The target is a GCN5-related N-acetyltransferase from Thermoanaerobacterium, or possibly one domain of it. The site combines strands and loops with a neighbouring helix that carries both aromatic and acidic side chains.

Target sequence: MFRIKFASTDDMKFMEKIAKSFKIPFSCDVNRCICMVAVDEKPFGYICIEVNNNIARIVGHAVLPNYQLRGYGTMLLKVALNNLYDFGIKKAYIDYSDYDEFYIKNGFKKSNNGLTIDIDELFK

Starting nanobody: QVQLVESGGGLVQAGGSLRLSCAASGFTFSDYLLAWFRRAPGKEREFVAAINLASDSTFYTDSVKGRFTISRDHAKNTVSLQMNSLRPEDTAVYYCATKSATGKYAYWGQGTRVTVSA

Co-folded model of the target and the binder:
């Protein structure tokens, strides 16, 4: 059975490794980031969110290939959005990418600079 | 049983400093985030700062960044909020609270009052 937890220092090594394999920069201001990992015996997925001016930006979101297409990416996203709601953050966004359809299916909408979601609408 | 007790509030002039403490007991610190919230008179509770108890990484709302510092004393099981360069807008009751990644903020202290006079 898997669990989702706040990332430890050791989990950051996993997140950096995953980011390299997907060719994504792993750059997150540690004073502004909230990172979570999905774990079975070992970490297999993560999401990182950076908050500025009470707006959240998803700066990393990945699941290892052997664990893809099983809903874990969606679970990580939903847990992250719930935590942002708990912080009183009302909007989140992610830059446009090859994975836009995944976020649109999860309630994100197109905007000028990326995909956005109104967190209050999700949890009303 | 989880218990959180805030202390260190008081009256201070603008530009001054206060140090709040949250004494925590009754839970395993790993896997939890500890956060400070505040509620100003007539306003809704708002997030101030948090510390990830698994990594000691920290996170601040923009209005307090550079002025407030959250830190943890592992030996005393306490989390502190050092508040510098205080402004009248920081006047509020300050609460500490904890949660797991998938949980809610289920455990709250009773709060400590901070008043910043002009």

Numbering runs sequentially along each chain and follows no antibody scheme. All structures and shifts in binding here are computed, and none has been checked by measurement.

At the start, the binder's L33 in CDR1 rests against target F6 and F87, CDR2 lies along target A7, S8, N31 and R32, and K99 in CDR3 forms a salt bridge with target D86. Each trial alters the best design so far, which I call the template.

Trial 1 is K104R, at a CDR3 lysine that only grazes target D86. In the K104R variant, the bond with the target is predicted to be about as strong as in the template. The arginine finds no lasting partner, which suggests that a positive charge here is poorly placed to pair with that aspartate. The template keeps its lysine.

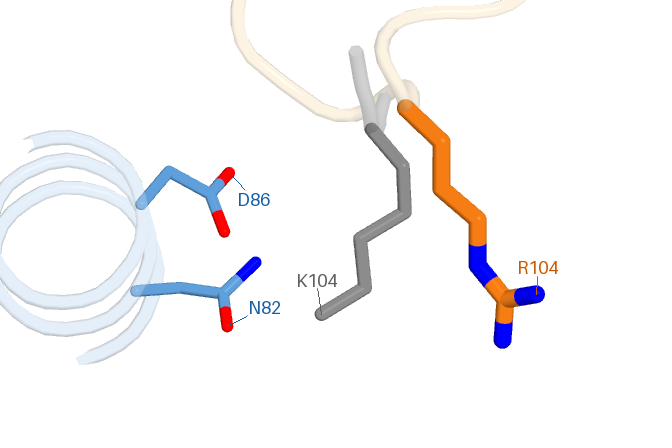
K104R beside target N82 and D86, with the old side chain in gray, the new one in orange and target residues in blue. Only one of the repeated predictions is pictured each time, with dashes for its possible hydrogen bonds; the text goes by what most predictions agree on, which may be fewer bonds.

Trial 2 is A101M. This CDR3 alanine sits against target K5, F6 and M36, and its backbone hydrogen-bonds to target N83. Swapped into the template, the change severely impairs predicted binding. The binder can no longer be placed reliably, probably because methionine needs far more room than a methyl group. Alanine stays.

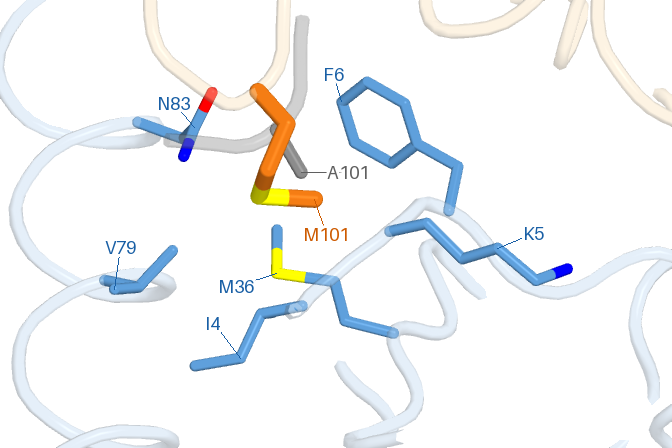
A101M with target I4, K5, F6, M36, V79 and N83.

Trial 3, Y105L, replaces a CDR3 tyrosine that leans on target D86. Relative to the template, Y105L makes the nanobody a better predicted binder. Leucine still meets that aspartate, and binder K65 gains a hydrogen bond to target N52. The smaller side chain may let the binder settle differently, though the local contacts do not show how. Y105L joins the template.

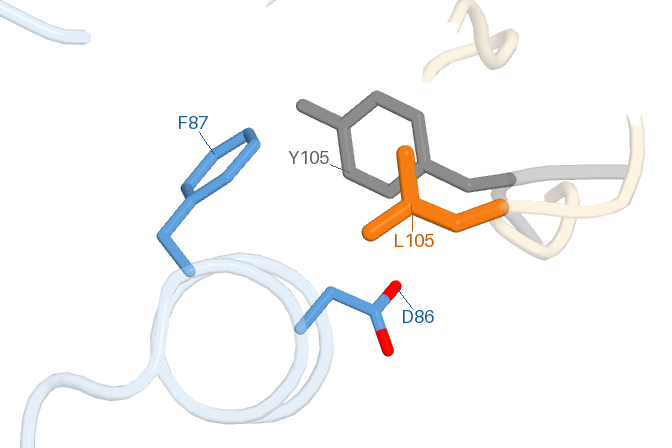
Y105L with target D86 and F87.

Trial 4, L105D, puts an acid in place of the leucine lying against target D86. With L105D present, the binder's hold is expected to loosen. The new aspartate makes no stable contact, and binder T102 loses target V79. Repulsion between the neighbouring carboxylates is a likely cause, and leucine is retained.

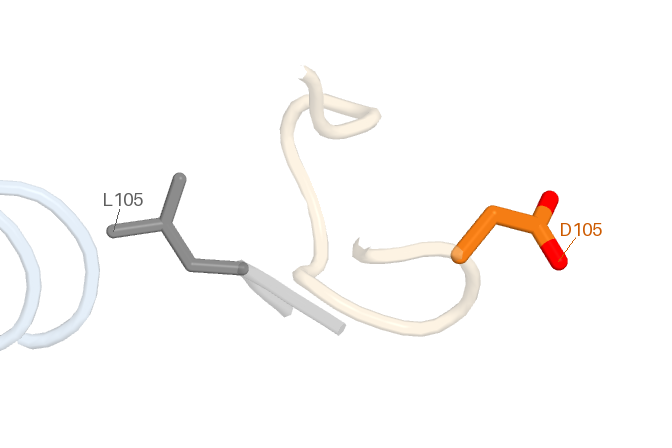
L105D, with the old binder laid onto the new pose and no target residue near enough to draw.

Trial 5 is F59V in CDR2, where the phenylalanine touches target R32, I34 and F87. Computed binding goes up against the template. Valine keeps target R32 and I34 and trades F87 for E50. Binder L33 now reaches target I34, binder E44 forms a salt bridge with target K90, and the backbone of binder R45 hydrogen-bonds to target N54. In exchange, binder F47 leaves target F87 and binder D62 leaves target N53. Removing the ring seems to let the framework seat itself differently. The template now carries F59V+Y105L.

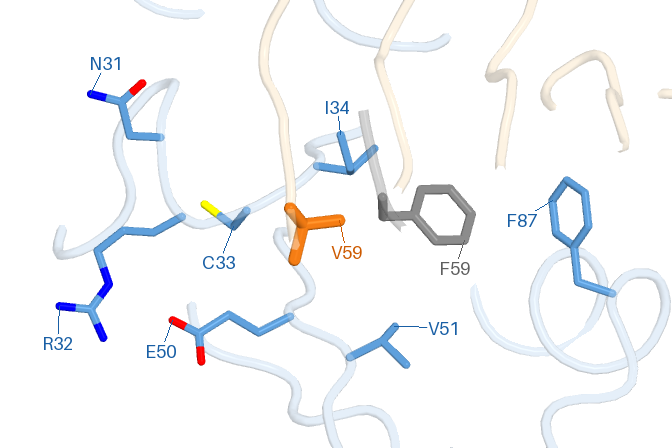
F59V with target N31, R32, C33, I34, E50, V51 and F87.

Trial 6 is A101H. In the current template, this alanine fits against target K5 and F6, with its backbone bonded to target N83. The predicted outcome is a large loss of binding. No trustworthy arrangement of the complex emerges, and the ring, like methionine, is probably too bulky. The change is dropped.

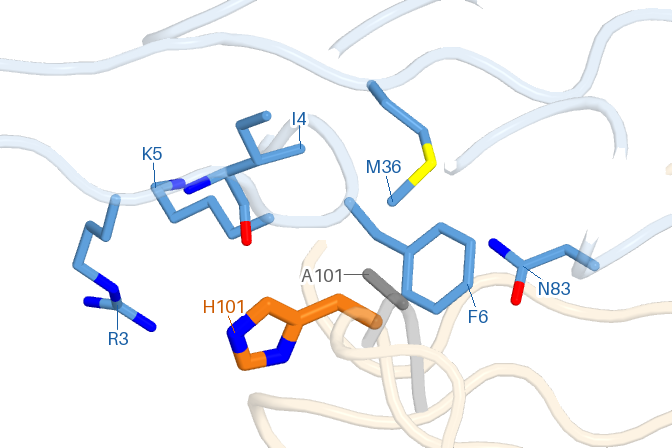
A101H with target R3, I4, K5, F6, M36 and N83.

Trial 7, A101G, removes the methyl group that meets target K5 and F6. In this variant, the modelled bond with the target is far weaker than in the template. Glycine keeps the backbone hydrogen bond to target N83 but loses the packing. Binder N52, V59 and T61 also lose target I34, E50 and N52, respectively. The methyl probably fills a small hollow and may steady the loop, so alanine remains.

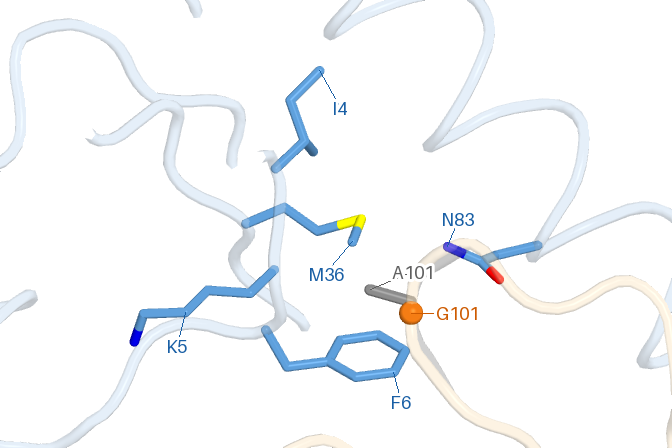
A101G with target I4, K5, F6, M36 and N83.

Trial 8 is G103E, at a CDR3 glycine that brushes target N82 and D86. Introduced into the template, it impairs predicted binding. Glutamate only skims target D86, the backbones of binder R45 and F47 lose their hydrogen bonds to target N54, and binder N52 leaves target I34. Charge repulsion or a loop shape that needs glycine could be responsible. Glycine is kept.

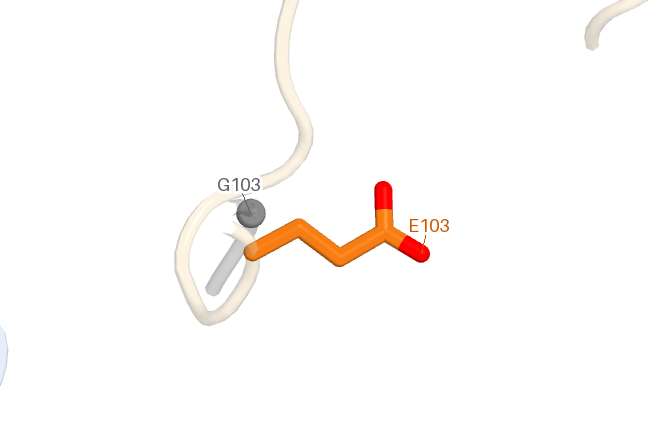
G103E, with no target residue close enough to be shown.

Trial 9, A54N, alters a CDR2 alanine in light contact with target F6 through T9. Relative to the template, it makes a poorer predicted binder and is set aside. Asparagine has no steady partner. Binder F47 and V59 gain packing, but binder L33 loses target F87, binder N52 loses target I34, and binder T58 loses its backbone bond to target V30. Accommodating a larger, unpaired amide may displace CDR2.

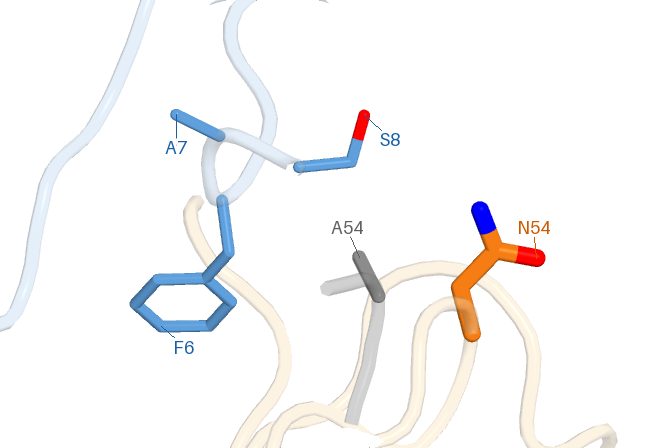
A54N with target F6, A7 and S8.

Trial 10 is N52S in the binder's CDR2, where asparagine hydrogen-bonds to the backbone of target A7 and rests on target I34. With N52S present, the binder's grip is expected to hold. Serine makes only glancing contact with target F6, A7 and I34. Contacts shift elsewhere, with binder A54 gaining target F6 and binder E44 losing target K90, for example, so gains may offset losses. The template is unchanged.

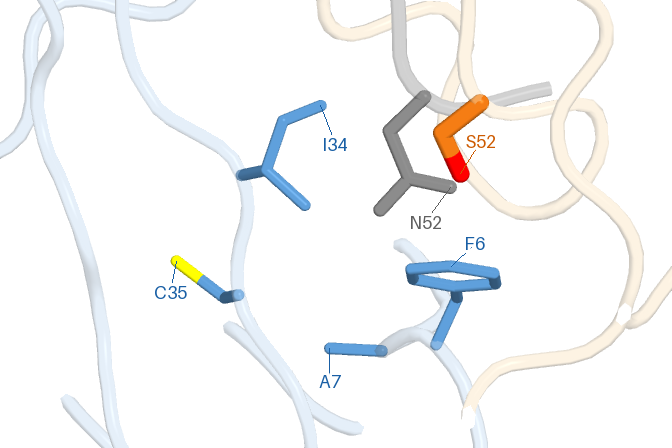
Binder N52S with target F6, A7, I34 and C35.

Trial 11, L105Y, restores tyrosine where leucine now only grazes target D86. Predicted binding goes down against the template. Tyrosine lies more fully against that aspartate, yet binder E44, N52 and V59 lose target K90, I34 and E50, respectively. Closer local packing apparently comes at a cost to the wider interface. This agrees with trial 3, and leucine stays.

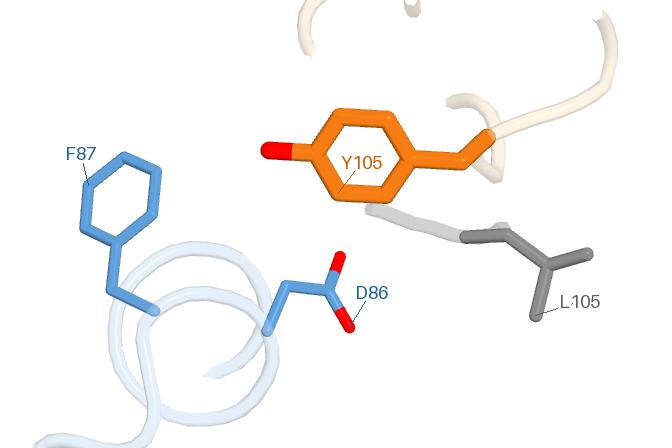
L105Y with target D86 and F87.

Trial 12 is A101Y, at the alanine tucked against target K5 and F6. The computed outcome is a steep loss of binding. There is no dependable pose from which to read contacts, but a phenol ring presumably cannot fit where a methyl does. The template keeps alanine.

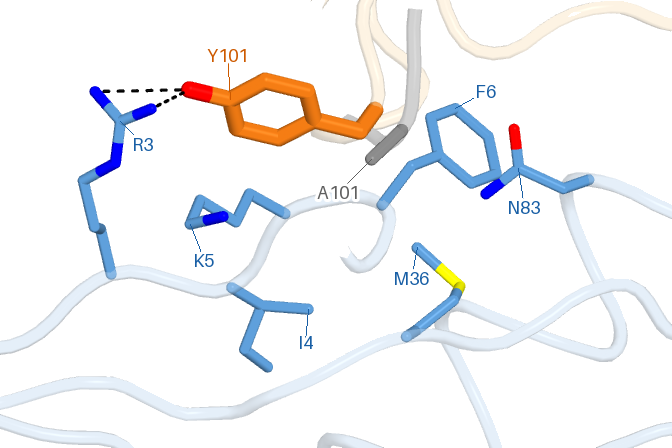
A101Y with target R3, I4, K5, F6, M36 and N83.

Trial 13, S55T, adds a methyl to a CDR2 serine that hydrogen-bonds to the backbone of target A7 and touches target S8. In the S55T variant, predicted binding is weaker than in the template. Threonine keeps the S8 contact but loses the hydrogen bond, and binder N52, T58 and V59 also give up contacts. The branch may turn the hydroxyl away from its partner. Serine is retained.

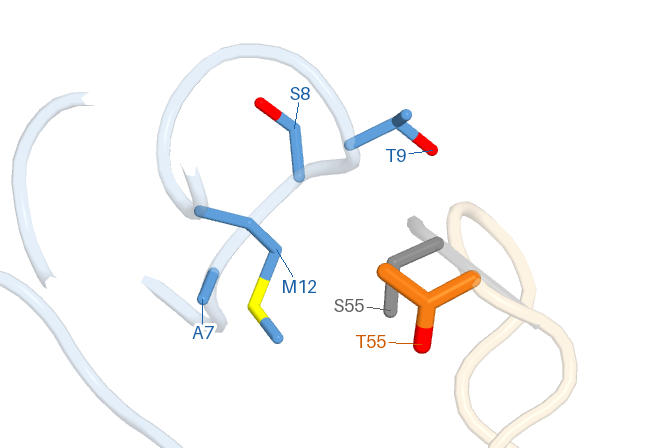
S55T with target A7, S8, T9 and M12.

Trial 14, L105I, exchanges the leucine at the edge of target D86 for its isomer. Swapped into the template, it impairs modelled binding and is not kept. Isoleucine touches that aspartate just as lightly, while binder N52, T58 and V59 lose contacts with target I34, V30 and E50, respectively. Branching nearer the backbone might reshape CDR3, but the local contacts do not explain the result.

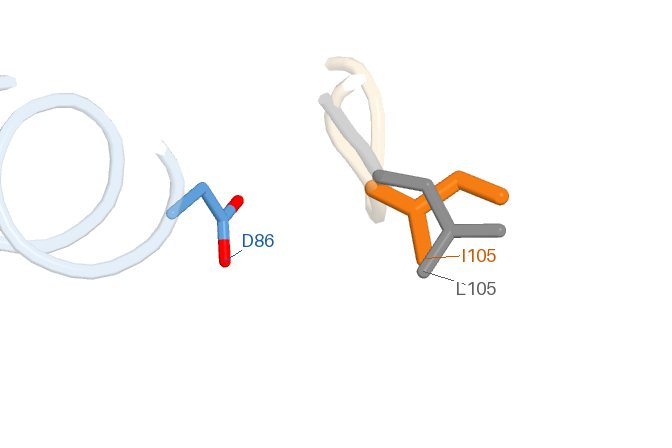
L105I with target D86.

Trial 15 is S57M, at a CDR2 serine lying against target V30. Relative to the template, S57M yields a roughly equivalent predicted binder. Methionine keeps that contact and reaches target M12 and C35, and binder T58 gains a backbone bond to target C33. However, binder L33, E44 and R45 lose target I34, K90 and N54, respectively, which may cancel the added hydrophobic packing. Serine stays.

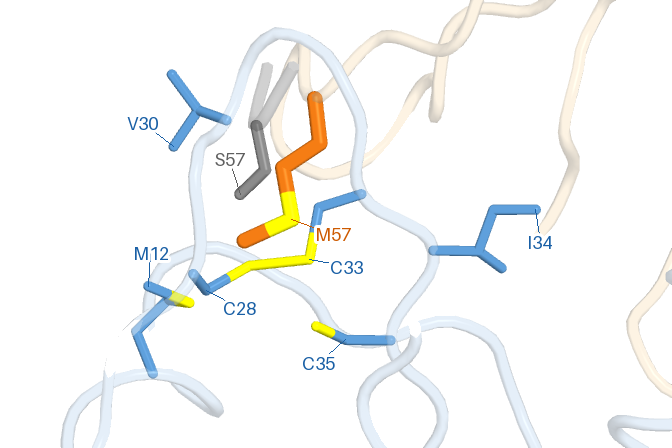
S57M with target M12, C28, V30, C33, I34 and C35.

Trial 16, S100T, alters a CDR3 serine that skims target F6 and N83. With threonine in place, the binder's hold is expected to stay about the same. Its contact remains just as light, so the extra methyl probably has little to press against. Framework contacts are traded, with binder F47 replacing F37 on target F87, for example. The template stands.

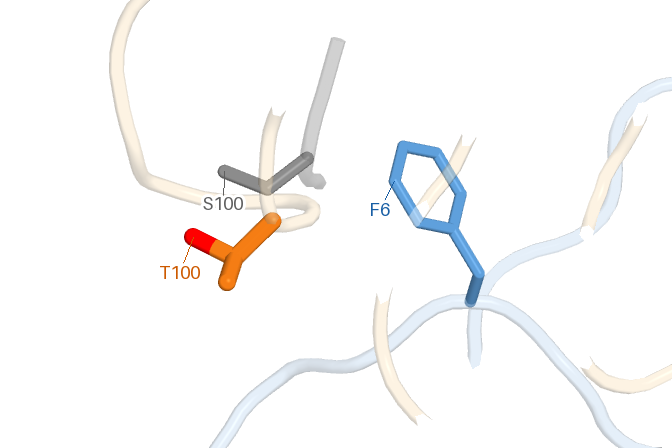
S100T with target F6.

Trial 17, A101Q, puts a flexible polar chain where alanine meets target K5 and F6. Predicted binding falls far below the template's. The complex has no well-defined arrangement, which suggests that polarity and flexibility cannot make up for excess size here. The change is discarded.

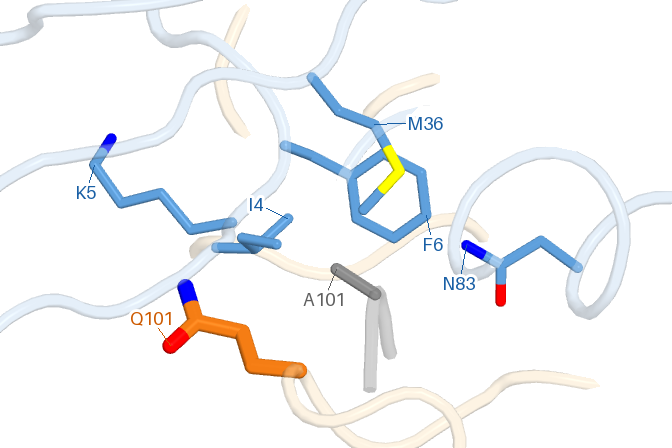
A101Q with target I4, K5, F6, M36 and N83.

Trial 18, L105R, places a positive charge where leucine lightly touches target D86. The predicted outcome is no real change in binding. Arginine also only brushes the aspartate and forms no salt bridge. Binder V59 trades target E50 for C33, while binder N52 and T58 lose contacts. General attraction to the nearby acid might offset those losses. Leucine remains in the template.

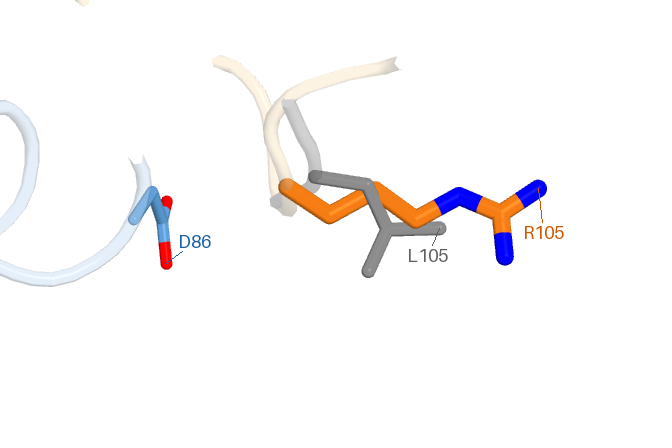
L105R with target D86.

The best design overall is F59V+Y105L. It is predicted to bind far better than the starting nanobody, and its interface is modelled with confidence.

Final sequence: QVQLVESGGGLVQAGGSLRLSCAASGFTFSDYLLAWFRRAPGKEREFVAAINLASDSTVYTDSVKGRFTISRDHAKNTVSLQMNSLRPEDTAVYYCATKSATGKLAYWGQGTRVTVSA

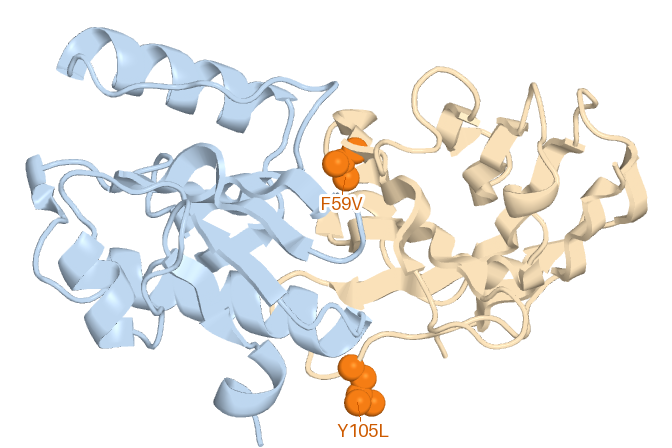
The whole final complex, with the target in pale blue, the binder in pale orange and the F59V+Y105L side chains as orange spheres.

The predictions favor a binder that covers the target's hydrophobic F6, I34 and F87 and adds polar contacts around them. Binder L33 touches each of these, and binder F37, A97, A106 and W108 also gather on target F87. Binder K99 pairs with target D86 and N83, binder E44 pairs with target K90, and the backbone of binder T58 bonds to that of target V30 and R32. These roles come from the modelled structure, since those binder positions are never varied.

Among the binder positions that are varied, 101 is the strictest: the predictions favor alanine by a wide margin over both glycine and every larger residue tried. They favor compact valine over phenylalanine at 59, and leucine at 105, where arginine does about as well but tyrosine, isoleucine and aspartate fall short. In CDR2 they prefer a small alanine at 54 and a hydrogen-bonding serine at 55, while 52, 57, 100 and 104 each tolerate the one change tried. The things to avoid are bulk or glycine at 101, acidic side chains at 103 and 105 near target D86, and extra local packing that costs contacts elsewhere in CDR2 and the framework.